Redesigning a Nanobody Against an ArnR1-like Winged Helix-Turn-Helix Domain

The target is the ArnR1-like winged helix-turn-helix domain-containing protein, from the TACK group.

Target sequence: MEPLRSKRTPYEIVWQILDYCRKPRKLTQIIQACNLNTSRAKKYLELLISKEMLSKNEEKYKTTKKGLNYLNLMQEVYQALFS

Starting nanobody sequence: EVQLVESGGGLVQPGGSLRLSCAASGRLSNILFMGWYRQAPGKGRELVAGILSIVDSKGYADSVKGRFTISRDNAKNTLYLQMNSLRPEDTAVYYCAFVFSLPRGGDEEFYTYWGQGTLVTVSS

Every structure and every outcome below is computed, with binding judged from the modelled interface, and nothing has been measured. Numbering runs sequentially along each chain.

1. The first variant carries I to L at position 31 and I to L at position 54. Binding affinity following these mutations is predicted to be about unchanged, so the starting design remains the incumbent, the best design so far. Position 31, in CDR1, has no steady target contact before or after. In CDR2, I54 packs against the target's L47, K51, M53 and Y70, and L54 does the same. Leucine and isoleucine are similar in size and greasiness, which probably explains the tie.

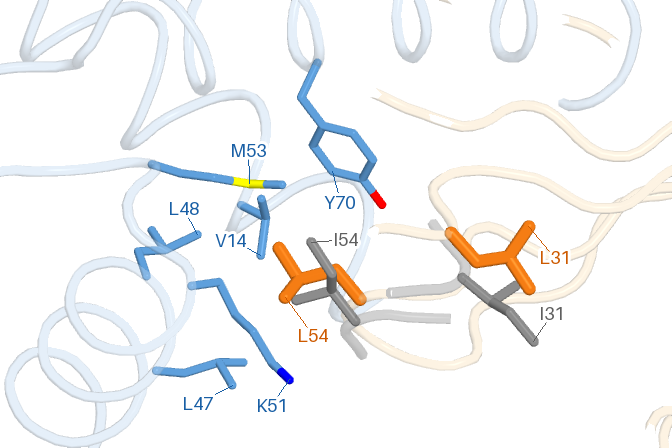
I54 to L and I31 to L in the binder, with the old side chains gray, the new ones orange, and the target's V14, L47, L48, K51, M53 and Y70 blue. These views use one predicted model apiece and draw its polar contacts as dashes; some don't hold up in repeat predictions, and the text doesn't count them.

2. Next come L to K at position 32, F to W at position 33 and E to D at position 108. The nanobody carrying them is predicted to underperform the incumbent, which stays. In CDR1, L32 packs on the target's Y70 and its backbone hydrogen-bonds there, while F33 packs on V77. In CDR3, E108 forms a salt bridge with K66. The variant's modelled pose is too uncertain for its new contacts to be read. One likely problem is K32, which brings positive charge towards a lysine-bearing surface, but the mutations are not separated.

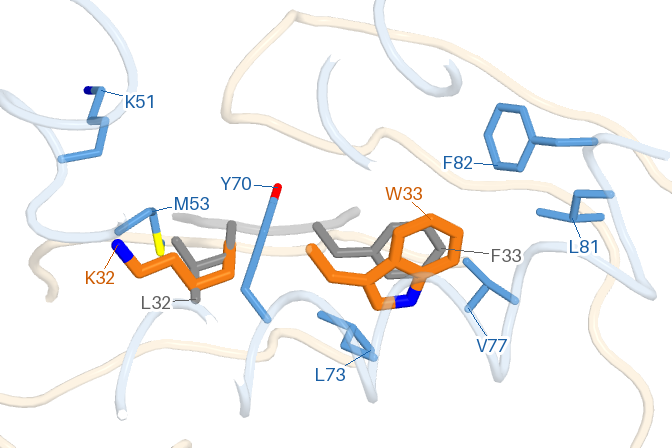
L32 to K and F33 to W in the binder, near the target's K51, M53, Y70, L73, V77, L81 and F82.

3. This variant combines L to E at position 32, L to F at position 52 and I to L at position 54. Together they are predicted to make the binder bind the target better, and it becomes the new incumbent. E32 still packs on the target's Y70 and adds a salt bridge with K66. In CDR2, L52 touches Y11, Y70 and M74; F52 keeps these and reaches L73 and V77. L54 holds the old contacts of I54 and adds V14. The broader aromatic side chain at 52 plausibly helps by covering more of the greasy surface, though the gain belongs to the set.

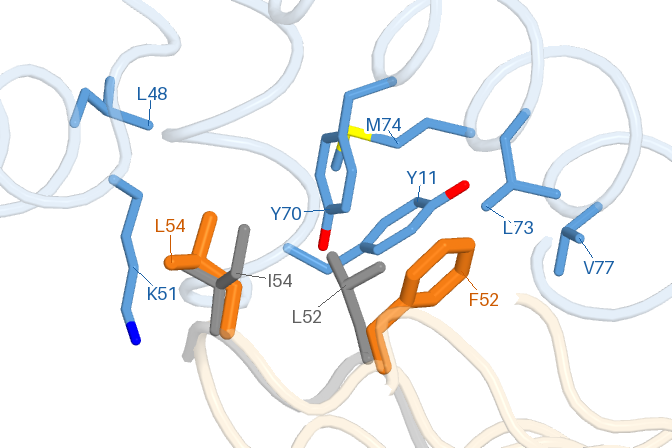
I54 to L and L52 to F in the binder, near the target's Y11, L48, K51, Y70, L73, M74 and V77.

4. The mutations here are K to L at position 58, G to Y at position 59 and R to D at position 104. Binding affinity following them is predicted to be lower, and the incumbent stays. In CDR2, K58 and G59 only graze the target's end, around L81 and F82. Y59 instead packs on Y11 and Y78, and the whole binder shifts. E32 loses both K66 and Y70, and the binder's L47 leaves the target's A80. R104, in CDR3, gives up a marginal contact with E52. A bulky ring replacing glycine may be what displaces the binder.

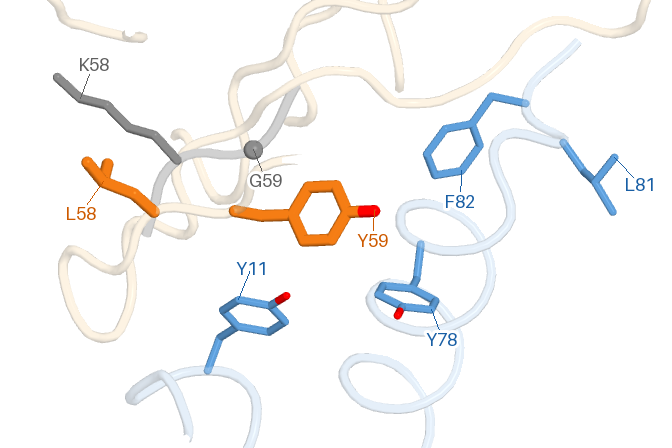
G59 to Y and K58 to L in the binder, near the target's Y11, Y78, L81 and F82.

5. Now V to I at position 55 is paired with E to Y at position 108. The nanobody carrying both is predicted to outperform the incumbent and replaces it. In CDR2, I55 packs on the target's P10, just as V55 did. In CDR3, E108 offers only a backbone hydrogen bond to N69; Y108 keeps that, packs on E52 and K66, and hydrogen-bonds to E52. Elsewhere, F33 gains L81, and the backbone of Y60 bonds to that of L81. Tyrosine's ability to both pack and hydrogen-bond probably suits this polar patch, but I55 may contribute too.

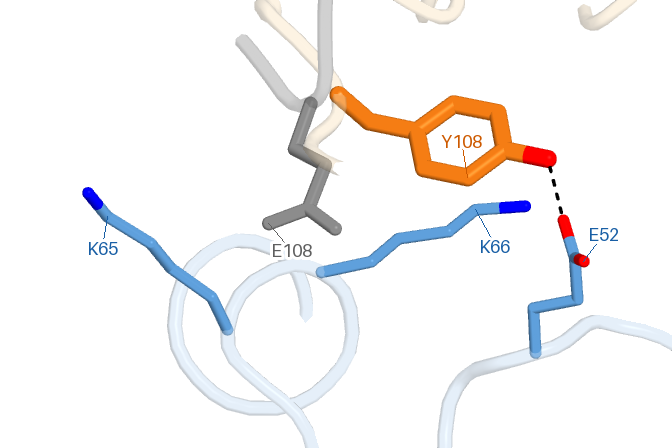
E108 to Y in the binder, near the target's E52, K65 and K66.

6. Two mutations follow: I to A at position 55 and D to E at position 107. They are predicted to make the binder bind the target worse, so the incumbent holds. A55 still packs on the target's P10, and E107 keeps D107's packing and salt bridge with K65. The losses lie elsewhere: F33 leaves L81, F52 leaves F82, and the backbone bond between Y60 and L81 disappears. Alanine's smaller side chain may anchor this edge less firmly, although the pair is not separated.

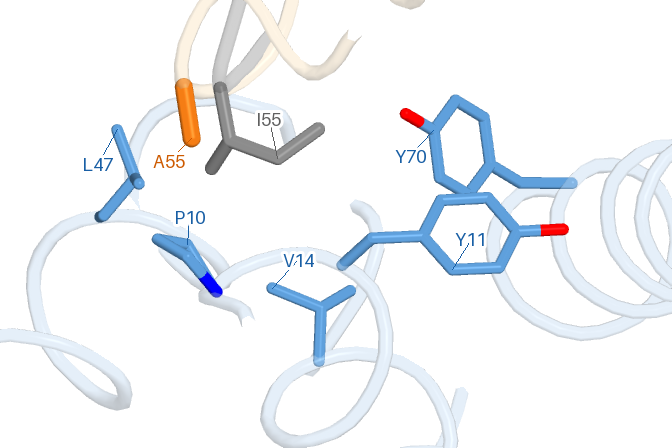
I55 to A in the binder, near the target's P10, Y11, V14, L47 and Y70.

7. Here G to V at position 50 joins F to R at position 52, both in CDR2. Binding affinity following these mutations is predicted to be far lower, and the incumbent stays. G50 merely grazes the target's L81, whereas F52 packs on Y11, Y70, L73, M74, V77 and F82. The variant has no trustworthy modelled pose. Putting a charged arginine where the surroundings are mostly greasy is a plausible cause, with V50 an untested accomplice.

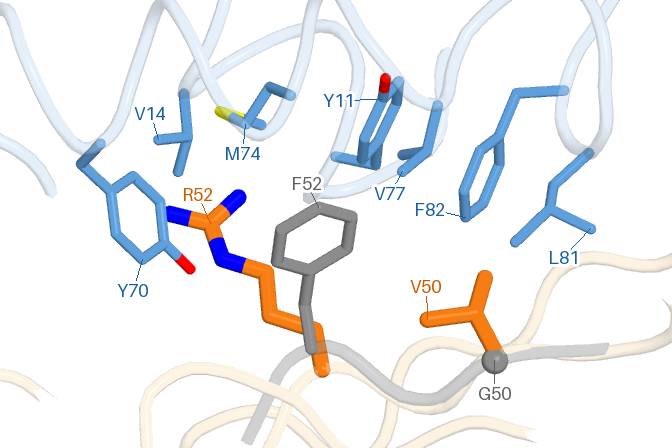
F52 to R and G50 to V in the binder, laid onto the earlier design's pose, near the target's Y11, V14, Y70, M74, V77, L81 and F82.

8. This variant has E to W at position 32, F to I at position 52 and I to Y at position 55. The nanobody carrying them is predicted to fall far behind the incumbent, which is kept. The mutations replace the salt bridge from E32 to the target's K66, the broad aromatic packing of F52, and the contact of I55 with P10. No reliable pose emerges. Isoleucine lacks phenylalanine's flat ring and probably fills the site less well, but any of the three could be responsible.

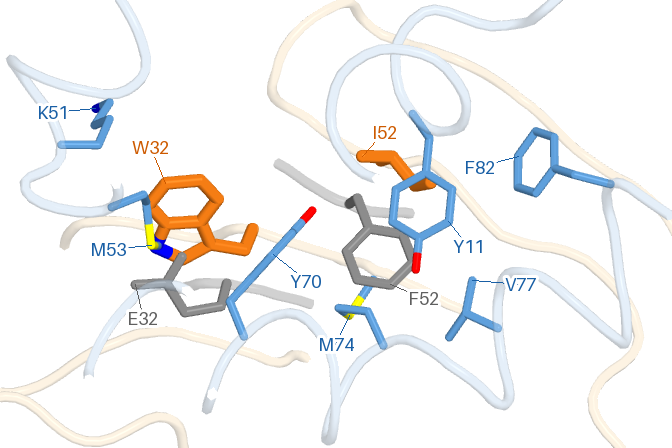
F52 to I and E32 to W in the binder, near the target's Y11, K51, M53, Y70, M74, V77 and F82.

9. In CDR2, S to R at position 57 is combined with G to S at position 59. Together they are predicted to make the binder bind the target worse, and the incumbent is unchanged. S57 lies at the fringe, near the target's Y11 and F82; R57 packs on T9 instead. S59 stays near L81 but no longer approaches F82. F33 and Y60 both lose L81, and F52 loses F82. The new arginine contact probably does not repay those losses.

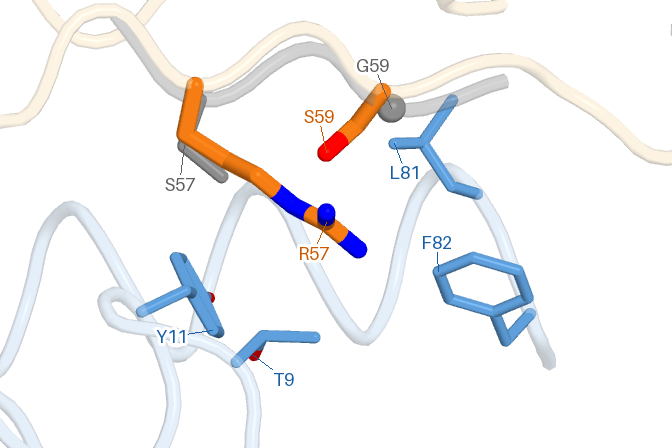
S57 to R and G59 to S in the binder, near the target's T9, Y11, L81 and F82.

10. The next set is F to R at position 33, I to F at position 55 and G to S at position 59. Binding affinity following it is predicted to be far lower, so the incumbent stays. F33 packs on the target's V77 and L81, I55 on P10, and G59 sits lightly beside L81 and F82. The variant's pose cannot be trusted. A charged arginine facing V77 and L81 is a likely culprit, though not an isolated one.

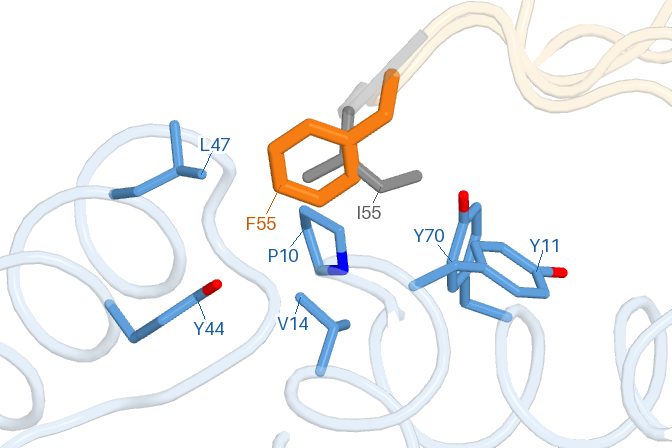
I55 to F in the binder, near the target's P10, Y11, V14, Y44, L47 and Y70.

11. Two tyrosines arrive together: G to Y at position 59 and D to Y at position 107. The nanobody carrying them is predicted to perform far worse than the incumbent, which remains. Y59 packs on the target's Y11, Y78 and L81, while Y107 still packs on K65 but loses D107's salt bridge. The binder shifts again, costing E32 its contacts with K66 and Y70. As before, the bulk at 59 may drive the shift, and local gains do not rescue the prediction.

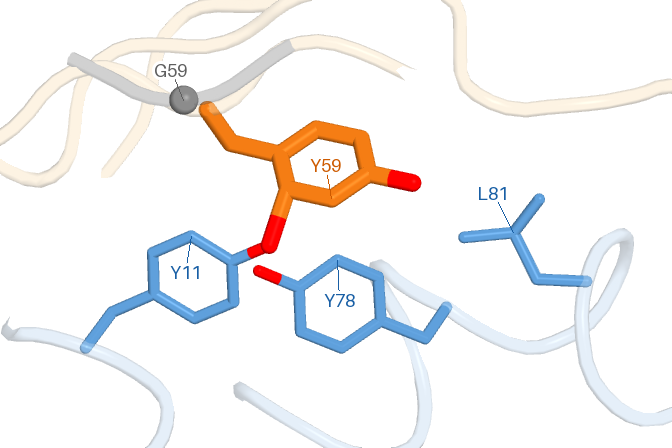
G59 to Y in the binder, with the old binder laid onto the new pose, near the target's Y11, Y78 and L81.

12. In CDR3, V to T at position 99 is paired with T to K at position 112. These mutations are predicted to make the binder bind the target better, and the variant becomes the incumbent. T99 packs on the target's L73 exactly as V99 did, and position 112 has no steady contact before or after. The contacts therefore do not explain the gain.

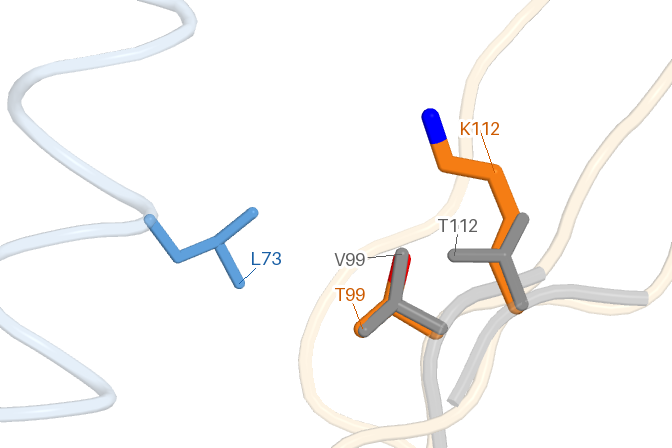
V99 to T and T112 to K in the binder, near the target's L73.

13. The mutations are I to L at position 31 and L to R at position 102. Binding affinity following them is predicted to be lower, and the incumbent stays. Neither position, in CDR1 or CDR3, steadily touches the target in either design. S57 gains the target's Y11, while T99 loses L73. That lost contact is small, and the cause remains unclear.

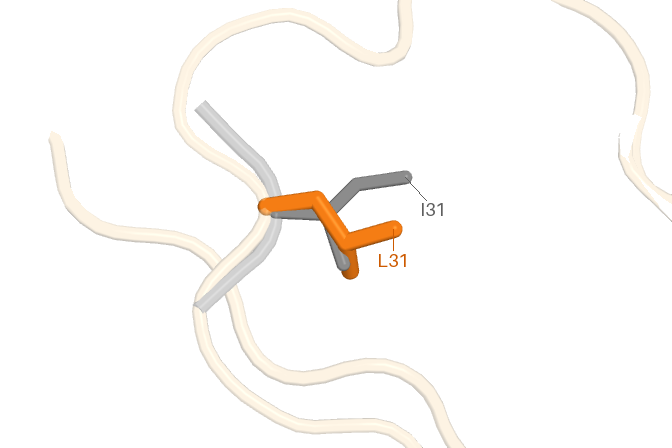
I31 to L in the binder, with no target residue close enough to be drawn.

14. In CDR2, S to V at position 53 accompanies K to T at position 58. The nanobody carrying both is predicted to roughly match the incumbent, which is kept. Position 53 makes no steady contact either way, and position 58 only skims the target's F82. I55 newly packs on Y11. Both mutations sit outside the main contact area, which probably explains their small effect.

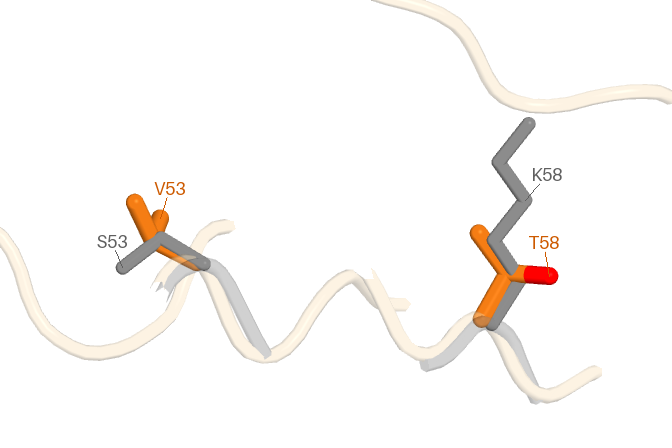
K58 to T and S53 to V in the binder, with no target residue close enough to be drawn.

15. Here F to Y at position 52 comes with S to T at position 101. The pair is predicted to make the binder bind the target far worse, so the incumbent stands. F52 packs on the target's Y11, Y70, L73, M74, V77 and F82, while S101 only brushes K66. The variant has no dependable pose. Tyrosine keeps the ring but adds a polar hydroxyl, which may be poorly tolerated among these largely greasy neighbors.

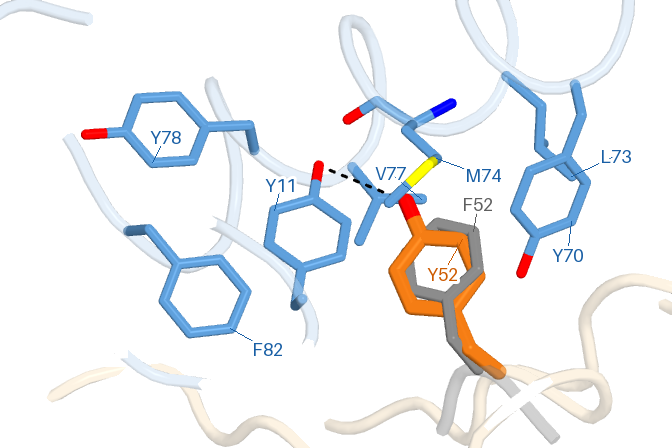
F52 to Y in the binder, near the target's Y11, Y70, L73, M74, V77, Y78 and F82.

16. This variant carries S to D at position 29, F to L at position 100 and F to N at position 110. Binding affinity following these mutations is predicted to be about the same, and the incumbent stays. Positions 29 and 100 have no steady contact before or after. In CDR3, F110 packs on the target's K66, N69, Y70 and L73; N110 only skims N69 and L73. Salt bridges from E32 to K66 and D107 to K65 vanish, but E109 forms one with K65, which perhaps offsets part of the loss.

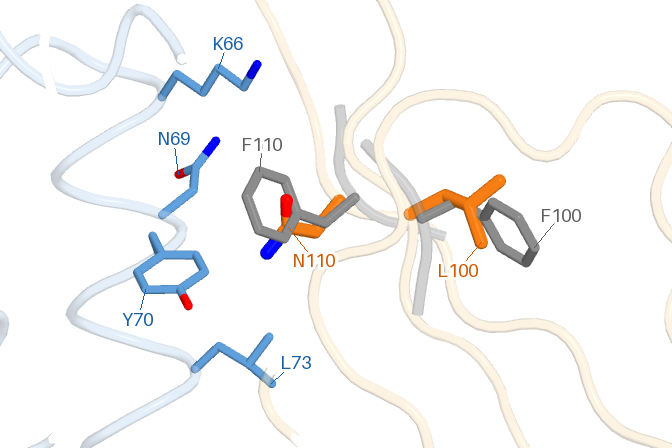
F110 to N and F100 to L in the binder, near the target's K66, N69, Y70 and L73.

17. Three mutations are tried: I to L at position 31, K to T at position 58 and Y to V at position 111. The nanobody carrying them is predicted to underperform the incumbent, which remains. None of these positions has more than a marginal target contact, before or after. Yet F33 and Y60 lose the target's L81, and F52 loses F82. The effect is presumably indirect, and the contacts do not show which mutation causes it.

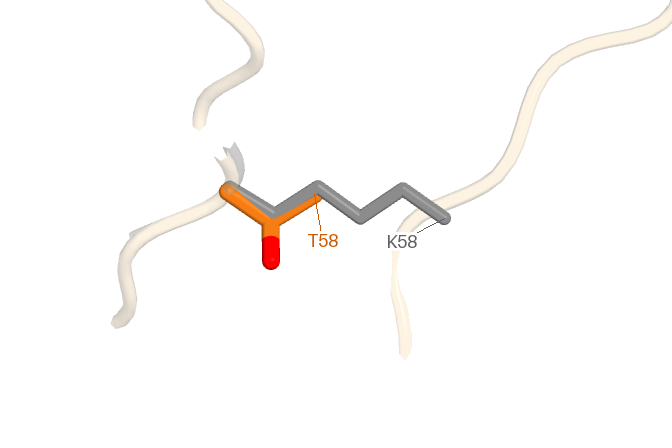
K58 to T in the binder, with no target residue close enough to be drawn.

18. The set is S to V at position 53, E to Q at position 109 and F to N at position 110. It is predicted to make the binder bind the target better, and the variant becomes the incumbent. V53 stays without steady contact, and Q109 now lightly touches the target's N69. N110 trades F110's packing for a hydrogen bond to N69. Y108 adds K65, I55 adds Y11, and G106's backbone hydrogen-bonds to K65. Salt bridges from E32 to K66 and D107 to K65 are lost. Asparagine's polar side chain plausibly suits N69, but the gain cannot be assigned to it alone.

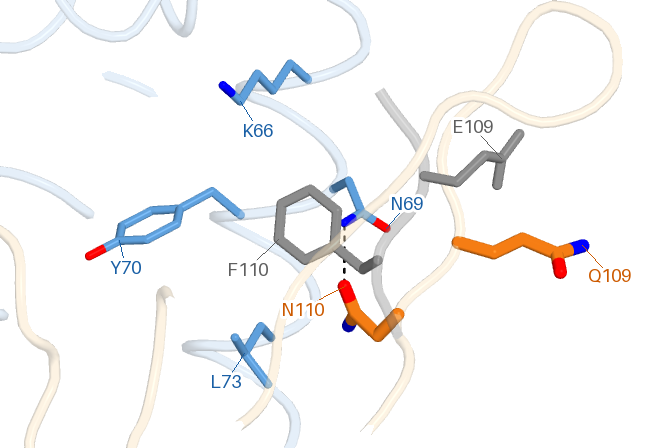
F110 to N and E109 to Q in the binder, near the target's K66, N69, Y70 and L73.

19. Finally, L to I at position 54 is joined by D to H at position 107. Binding affinity following these mutations is predicted to be about unchanged, and the incumbent stays. L54 packs on the target's L47, K51 and M53; I54 keeps these and adds Y70. D107 barely meets K65, and H107 has no steady contact. With so little contact at 107 to lose, a tie is unsurprising.

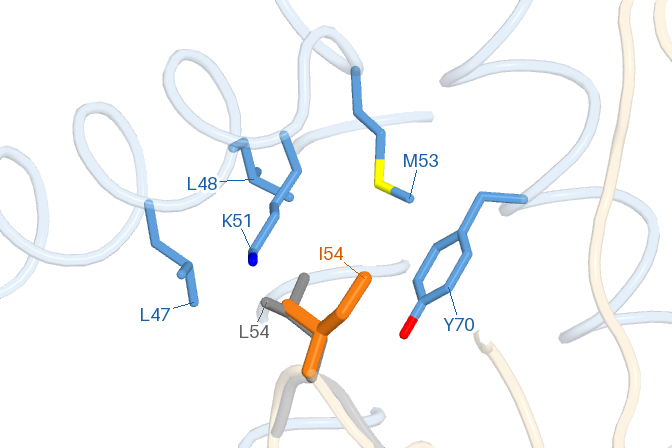
L54 to I in the binder, near the target's L47, L48, K51, M53 and Y70.

The variant from trial 18 is the overall best, predicted to bind far better than the starting design.

Final nanobody sequence: EVQLVESGGGLVQPGGSLRLSCAASGRLSNIEFMGWYRQAPGKGRELVAGIFVLIDSKGYADSVKGRFTISRDNAKNTLYLQMNSLRPEDTAVYYCAFTFSLPRGGDYQNYKYWGQGTLVTVSS

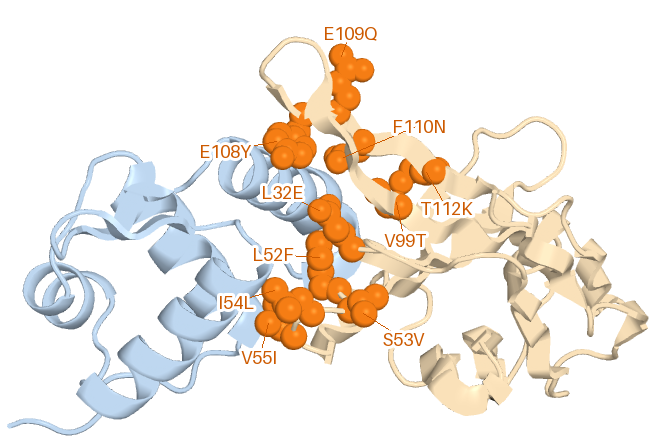
The whole final complex, with the target pale blue, the binder pale orange, and the side chains that differ from the start as orange spheres.

What this target wants, according to the predictions, is a greasy center with a polar edge. Position 52 carries the center: phenylalanine is favored among Y11, Y70, L73, M74, V77 and F82 of the target, and every variant replacing it with arginine, isoleucine or tyrosine fares far worse, always alongside other mutations. F33 and the binder's L47 extend this packing onto V77 and L81. L47 is never varied, and tryptophan or arginine at 33 appears only in losing sets. Position 54 needs a branched greasy side chain, with leucine and isoleucine seemingly interchangeable. Position 55 favors isoleucine; alanine, phenylalanine and tyrosine there all accompany losses.

At the polar edge, Y108 packs around K65, K66 and N69, and N110 hydrogen-bonds to N69. Acidic residues at 32 and 107 can pair with the target's lysines, but the best design does without those salt bridges, so they look helpful rather than essential.

The predictions advise against charge or misfitting shapes at 52, and against replacing G59, since serine and tyrosine there occur only in losing sets. Positions without target contact also deserve caution: mutations at 99 and 112 come with a gain, and those at 31, 102 and 111 with losses, that contacts alone do not explain.